User: What surface does this 93-residue minibinder cover on its target, a nucleotidyltransferase domain-containing protein from a Nitrospirota bacterium?

Target: MMIEVFSLATIRERFGTGTPRRQFLYERLHAVVTRLYETGKVRHIYLFGSFSTEAPMPNDVDLFVVMAADFRTTGLPDELLAVFIHDTCRIRYNADVFWVTESIGAEHIADALTVFSRDRQFRTQPIVEVIP

Starting binder: NPQKKRLEKMHEELFSDFAELRAKIQEAHAAGSIEIDDAWDLTREHMILLLKLLQNNVDLQRATDSELDAIEEIYEEIKKEFEELWERFEEAL

Folding the sequences together gives this model.
Amino acid sequence: MMIEVFSLATIRERFGTGTPRRQFLYERLHAVVTRLYETGKVRHIYLFGSFSTEAPMPNDVDLFVVMAADFRTTGLPDELLAVFIHDTCRIRYNADVFWVTESIGAEHIADALTVFSRDRQFRTQPIVEVIP
Amino acid sequence: NPQKKRLEKMHEELFSDFAELRAKIQEAHAAGSIEIDDAWDLTREHMILLLKLLQNNVDLQRATDSELDAIEEIYEEIKKEFEELWERFEEAL
Repeated sequence: MMIEVFSLATIRERFGTGTPRRQFLYERLHAVVTRLYETGKVRHIYLFGSFSTEAPMPNDVDLFVVMAADFRTTGLPDELLAVFIHDTCRIRYNADVFWVTESIGAEHIADALTVFSRDRQFRTQPIVEVIP
Repeated sequence: NPQKKRLEKMHEELFSDFAELRAKIQEAHAAGSIEIDDAWDLTREHMILLLKLLQNNVDLQRATDSELDAIEEIYEEIKKEFEELWERFEEAL
């Protein structure tokens, strides 16, 4: 499976313009990605869901994140920790962040990518990798 | 805390169990043995549920006994759902 890699700037140009809703969601995405990178442990960030499509009214940002095998939430400052608590991140950033570490193994990471790159009927849906 | 360790083990086992089921559904679909239907969607939903459950409880050190008991009940329900899906899938083959 080939997943295109977009910078945050490209994501802004493609998905974060056109409406105030999309501009708001881009600012939320930018904030979440910034927090993720501040950990120093990000390996991959994938953007999927309606924000990455032509849908007229996306409600949120959907991310699947792979963290380093040694990543732990223990000891994170509250500002960073909030991104890794699903319901807190959703309230603060309008973002559904799902994450794993590399310690789950390559087979399980590939399985999760299949889940997030497919819809309920097993059809391929838009997904891109995000870099700063 | 022995309950926390048990919950971590339950999570890992269920996450792996559903991944195996998804792999088998994909193999059977590719071989023409089944149509992709509610089975894919349900196993997809269970991965999302497992991730949300873990992520909403990243700091089990601070969880009360009542909160840990509630989380364990949810994992036990998911395990029963896995067993039912697995059996249904095997019968369809």

Reply: Two binder helices cover the target's strand residues Phe98 and Trp99, its helix from His108 to Phe116, and a loop bearing Arg120 and Phe122. All structures and binding outcomes here are predicted, not measured. Each design is compared with the reference, the best so far.

User: Binder Leu51, on helix 2, touches target Phe98 and Phe116. Would Leu51 to Phe make a stronger or weaker binder?

Reply: Much weaker, by prediction. The ring also reaches target Phe64, Trp99, Val100 and Ala112, but the binder shifts and its Trp40 loses a hydrogen bond. The extra bulk probably disturbs the helix's fit.

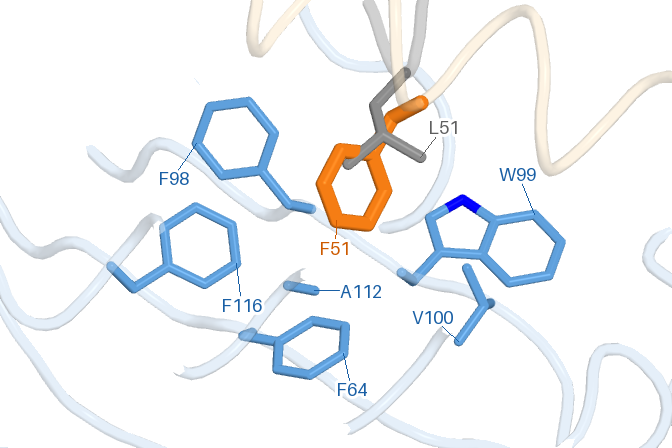
Leu51 to Phe, old side chain gray and new orange, with target residues including Phe98 and Phe116 in blue. Only one of the repeated predictions is pictured each time, with dashes for its possible hydrogen bonds; only those that persist from model to model count as bonds in the text.

User: Binder Arg22, on helix 1, salt-bridges target Asp111 and touches Val115; binder Gln55 hydrogen-bonds to target Trp99's backbone. How do Arg22 to Lys and Gln55 to Leu affect the favourability of binding?

Reply: It is predicted to fall sharply. No reliable pose emerges. Leucine's side chain cannot hydrogen-bond, which may matter, but neither edit is isolated.

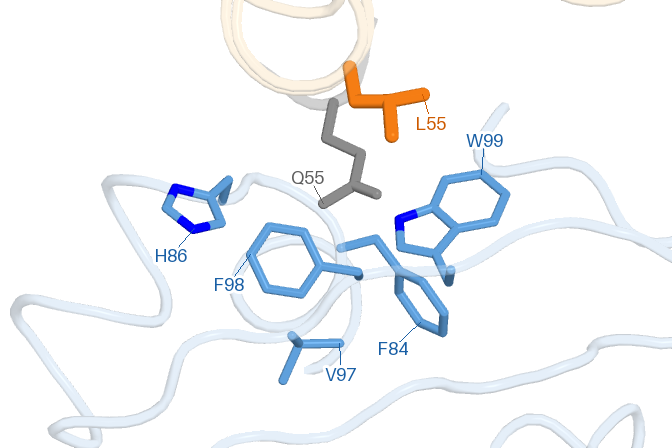
Gln55 to Leu, overlaid on the earlier pose, near target Phe98 and Trp99.

User: At that same contact with target Trp99, is Gln55 to Trp enhancing, neutral or detrimental?

Reply: Enhancing for predicted affinity, so this becomes the reference. The indole lies against target Trp99, Val100 and Thr101, while binder His29 and Ala39 gain contact with target Phe122. The benefit may lie in this overall seating more than in the ring itself.

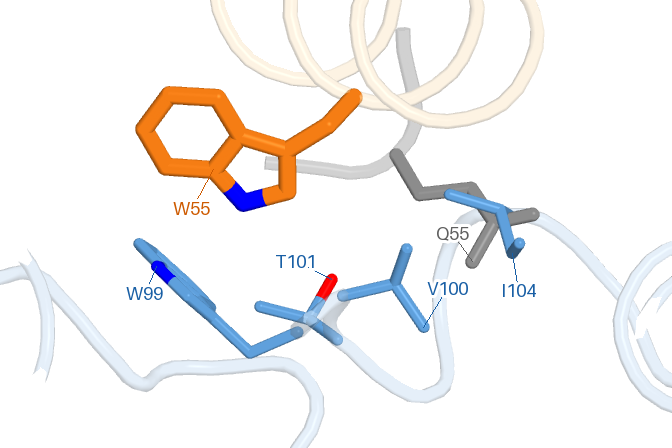
Gln55 to Trp near target Trp99, Val100 and Thr101, with the old binder overlaid on the new pose.

User: Binder Trp40 rests on target Asp119, Arg120 and Phe122, hydrogen-bonding to the Arg118 and Asp119 backbone. Does Trp40 to Tyr raise binding?

Reply: No, predicted binding is flat. Tyrosine keeps the packing without those bonds, suggesting they add little.

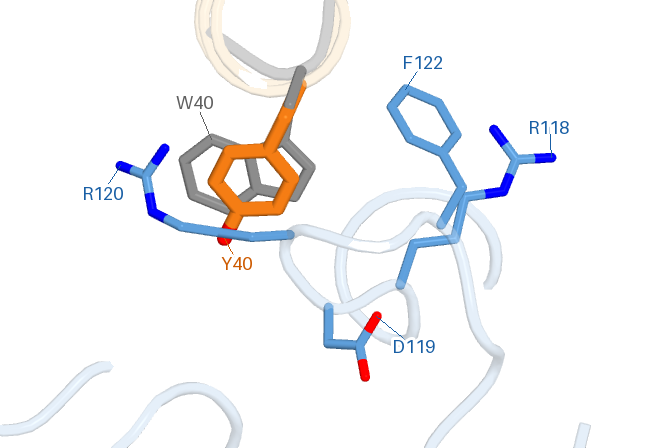
Trp40 to Tyr beside target Asp119, Arg120 and Phe122.

User: Binder Ile36 touches target Gln121 and Phe122. The Ile36 to Glu design and the reference bind about equally: true or false?

Reply: True, as modelled. Glutamate retains only the Phe122 contact; this end of helix 2 may be exposed enough to accept a charge.

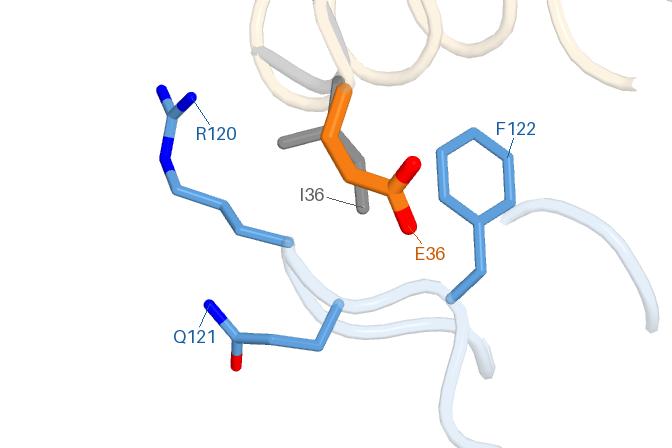
Ile36 to Glu near target Gln121 and Phe122.

User: Would combining Ile36 to Glu and Trp40 to Tyr, against that same target loop, strengthen or weaken binding?

Reply: Neither; predicted binding is comparable. Each residue makes the contacts it makes singly, and neither edit is kept.

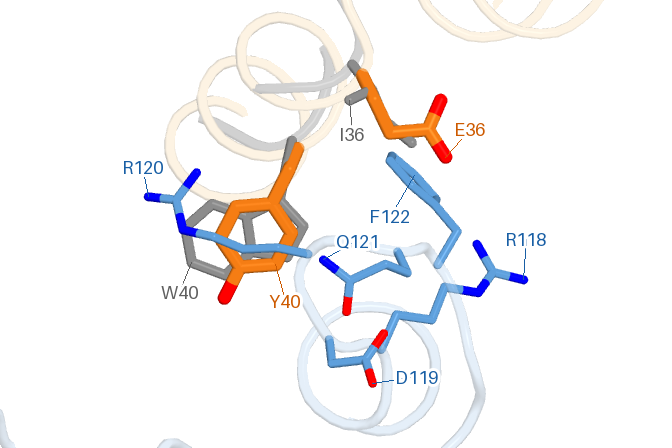
Ile36 to Glu and Trp40 to Tyr along target Arg118 through Phe122.

User: Binder Leu54 contacts target Ile104 and His108. What does Leu54 to His do to binding favourability?

Reply: It is essentially unaffected in the prediction. Histidine touches target Val100 and Ile104 and hydrogen-bonds to Thr101. However, the pose moves and binder Arg44 loses its salt bridge to target Asp62, perhaps cancelling the gain.

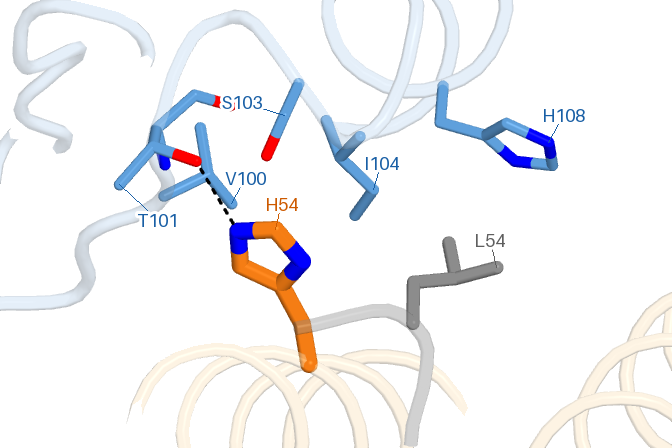
Leu54 to His among target Val100, Thr101 and Ile104.

User: Binder Val58 sits against target Ser103 and Ile104. How would you classify Val58 to Tyr?

Reply: Detrimental to computed affinity. Tyrosine keeps only Ser103, and binder Arg62 and Glu67 lose polar links to target Phe71 and Arg72, respectively. The ring is probably too large here.

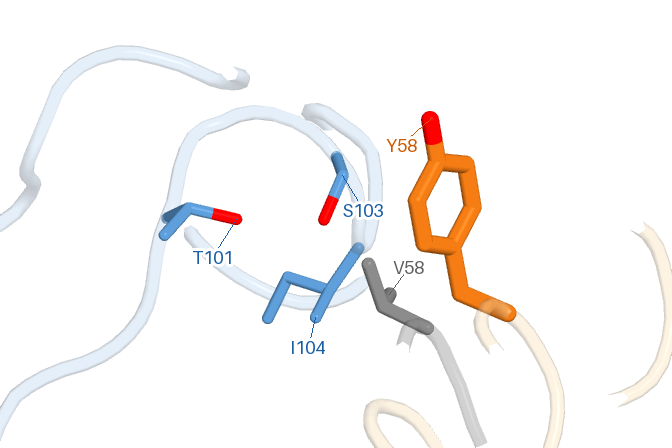
Val58 to Tyr beside target Ser103 and Ile104.

User: Binder Met47 lies on target Asp111, Ala112, Val115 and Phe116, and binder Trp40 on the Arg120 loop. Do Trp40 to Met and Met47 to Ile raise binding?

Reply: No, they greatly lower predicted binding. The binder cannot be placed with confidence. Branched isoleucine may fit the target helix less well than flexible methionine, though either edit could be responsible.

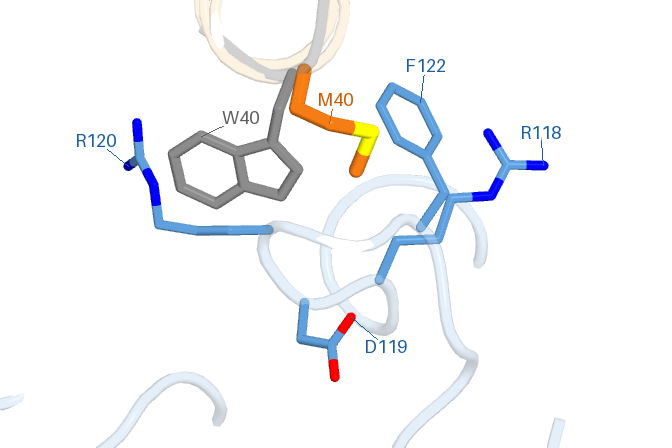
Trp40 to Met, overlaid on the earlier pose, near target Arg120 and Phe122.

User: Binder Arg22 pairs with target Asp111. True or false: Arg22 to His leaves binding about equal?

Reply: True, by prediction. Histidine makes no lasting target contact, so the salt bridge appears dispensable.

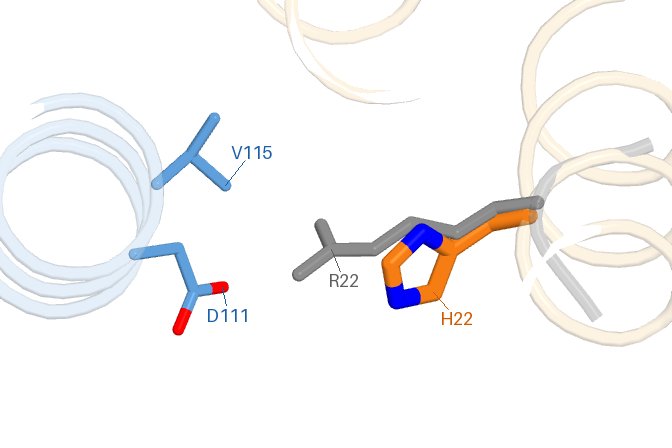
Arg22 to His near target Asp111 and Val115.

User: Binder Ile48 touches target Phe98 and Phe116, while binder Leu54 meets target Ile104 and His108. Is binding stronger or weaker with Ile48 to Thr and Leu54 to Phe?

Reply: Far weaker, as computed. Phenylalanine keeps both partners, but threonine loses Phe116, and binder Arg44, Leu51 and Arg62 lose contacts too. A smaller, polar residue plausibly suits the aromatic patch poorly, although the edits are not separated.

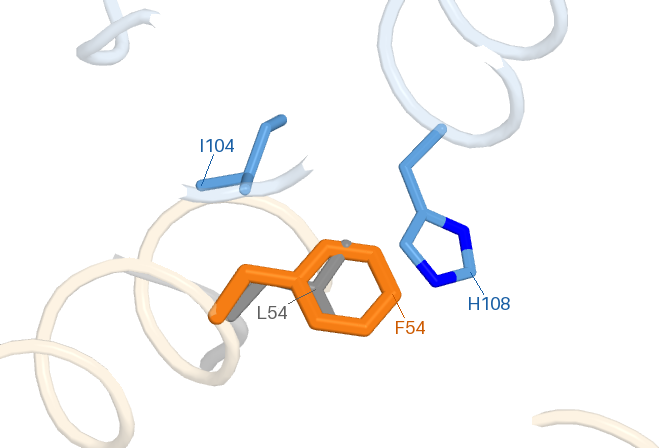
Leu54 to Phe against target Ile104 and His108.

User: Binder Glu35, in a loop, has no stable target contact; binder Trp55 covers target Trp99, Val100 and Thr101. How do Glu35 to Ser and Trp55 to Gln affect favourability?

Reply: It goes up in the prediction, and both edits enter the reference. Glutamine keeps the packing and hydrogen-bonds to target Thr101's backbone and side chain, which may help. Serine makes no steady contact, yet it is now the only difference from the starting sequence, suggesting an indirect effect.

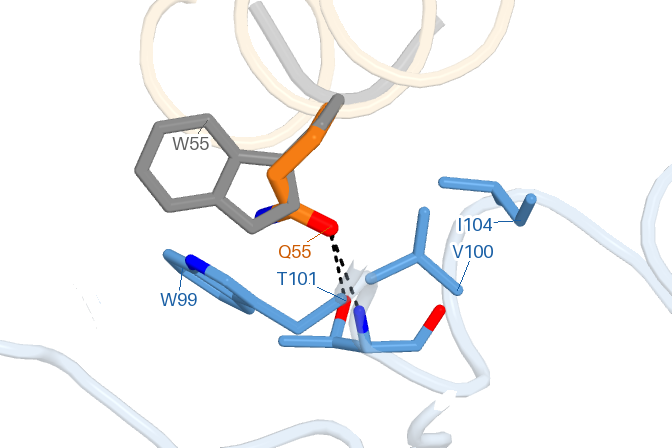
Trp55 to Gln beside target Trp99, Val100 and Thr101.

User: Binder Ile36 still touches target Gln121 and Phe122, and binder Leu54 target Ile104 and His108. Do Ile36 to Tyr and Leu54 to Trp raise binding?

Reply: No, modelled binding stays level. Tryptophan keeps its partners and adds a hydrogen bond to His108, but binder Phe15 loses that histidine and tyrosine loses Phe122. These changes may offset one another.

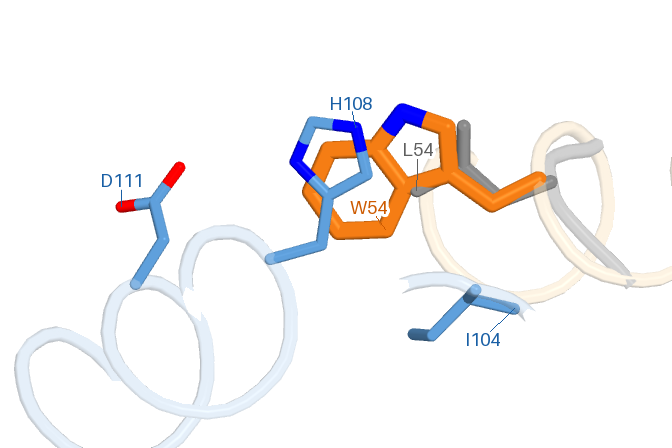
Leu54 to Trp near target Ile104 and His108.

User: Binder Trp40 both covers and hydrogen-bonds to the target's Arg120 loop. The Trp40 to Ala design binds about as well as the reference: true or false?

Reply: True, as predicted. Alanine loses the bonds but still touches target Arg120 and Phe122, so the large ring seems unnecessary. This points toward Met47 to Ile as the cause of the earlier paired loss, without proving it.

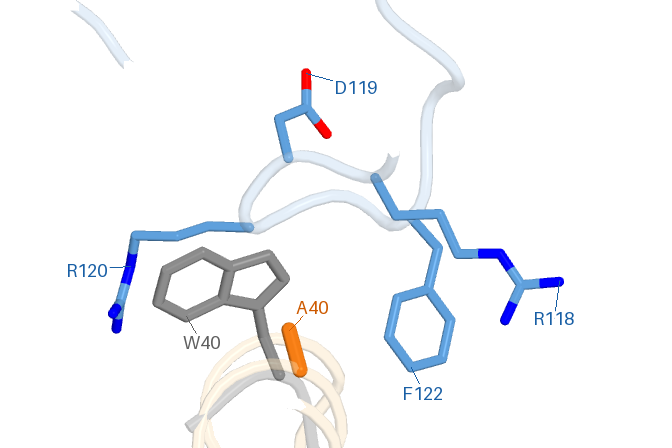
Trp40 to Ala facing target Arg120 and Phe122.

User: Binder Gln55 hydrogen-bonds to target Thr101. Is it true that Gln55 to Glu binds about equally?

Reply: Yes, in the prediction. Glutamate preserves the packing and hydrogen bonds, so shape and bonding probably matter more than charge here.

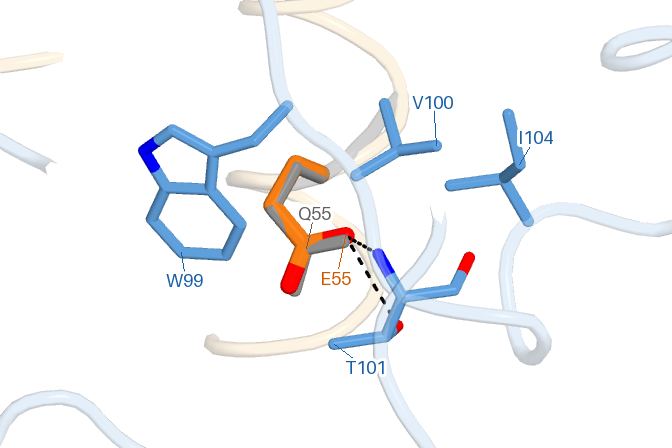
Gln55 to Glu beside target Trp99, Val100 and Thr101.

User: Binder Ala39 touches target Phe122. Binder Arg62 bonds to the backbone of target Ala69 and Phe71 and lies against Arg72. Would Ala39 to Leu with Arg62 to Ala bind more strongly or more weakly?

Reply: Neither; expected binding is similar. Leucine keeps Phe122, alanine only grazes Arg72, and binder Asp37 and Asp41 lose salt bridges to target Arg120. Removing the repulsion between Arg62 and target Arg72 may compensate for the lost bonds.

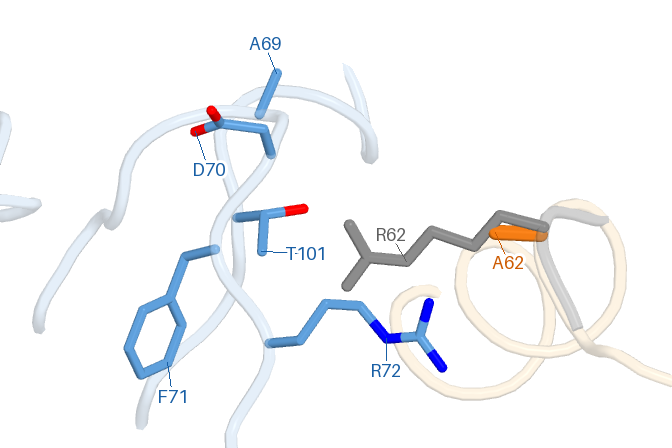
Arg62 to Ala near target Ala69, Phe71 and Arg72.

User: Binder His29 touches target Phe122, and binder Arg62 holds the target's Phe71 loop. How do His29 to Phe and Arg62 to Val affect favourability?

Reply: It is about unchanged, as computed. Phenylalanine retains Phe122, while valine gives up the backbone bonds and just brushes target Arg72. Again, arginine seems to offer little net benefit.

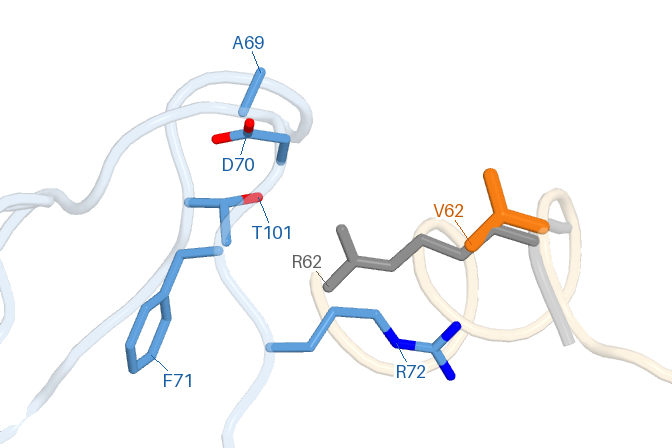
Arg62 to Val near target Ala69, Phe71 and Arg72.

User: Which design is best overall?

Reply: The one from Glu35 to Ser and Trp55 to Gln: NPQKKRLEKMHEELFSDFAELRAKIQEAHAAGSISIDDAWDLTREHMILLLKLLQNNVDLQRATDSELDAIEEIYEEIKKEFEELWERFEEAL

It is predicted to bind far better than the start, with a confidently modelled interface. Because Gln55 is restored, the only net edit is Glu35 to Ser. Direct contacts do not explain its effect; it may alter the loop and thereby how helix 2 settles.

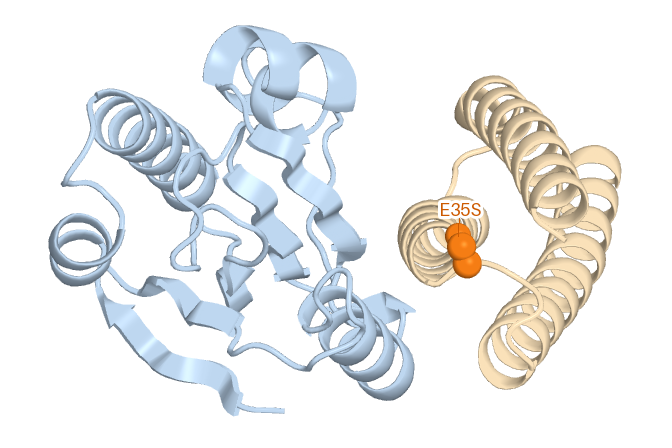
The final complex, target pale blue and binder pale orange, with the Glu35 to Ser side chain as orange spheres.

User: What does this target want from a binder?

Reply: The predictions favor a helix with a central aliphatic face: binder Met47 against the target helix, Ile48 and Leu51 on the patch of target Phe64, Phe98 and Phe116, and compact Val58 by target Ile104. They also favor Gln or Glu at binder position 55, bonding to target Thr101, and serine at loop position 35.

Binder positions 22, 29, 36, 39, 40, 54 and 62 each accept some substitution without predicted gain. Avoid Phe at 51 and Tyr at 58. Be wary of Ile at 47, Thr at 48 and Leu at 55, although each appears only alongside another edit.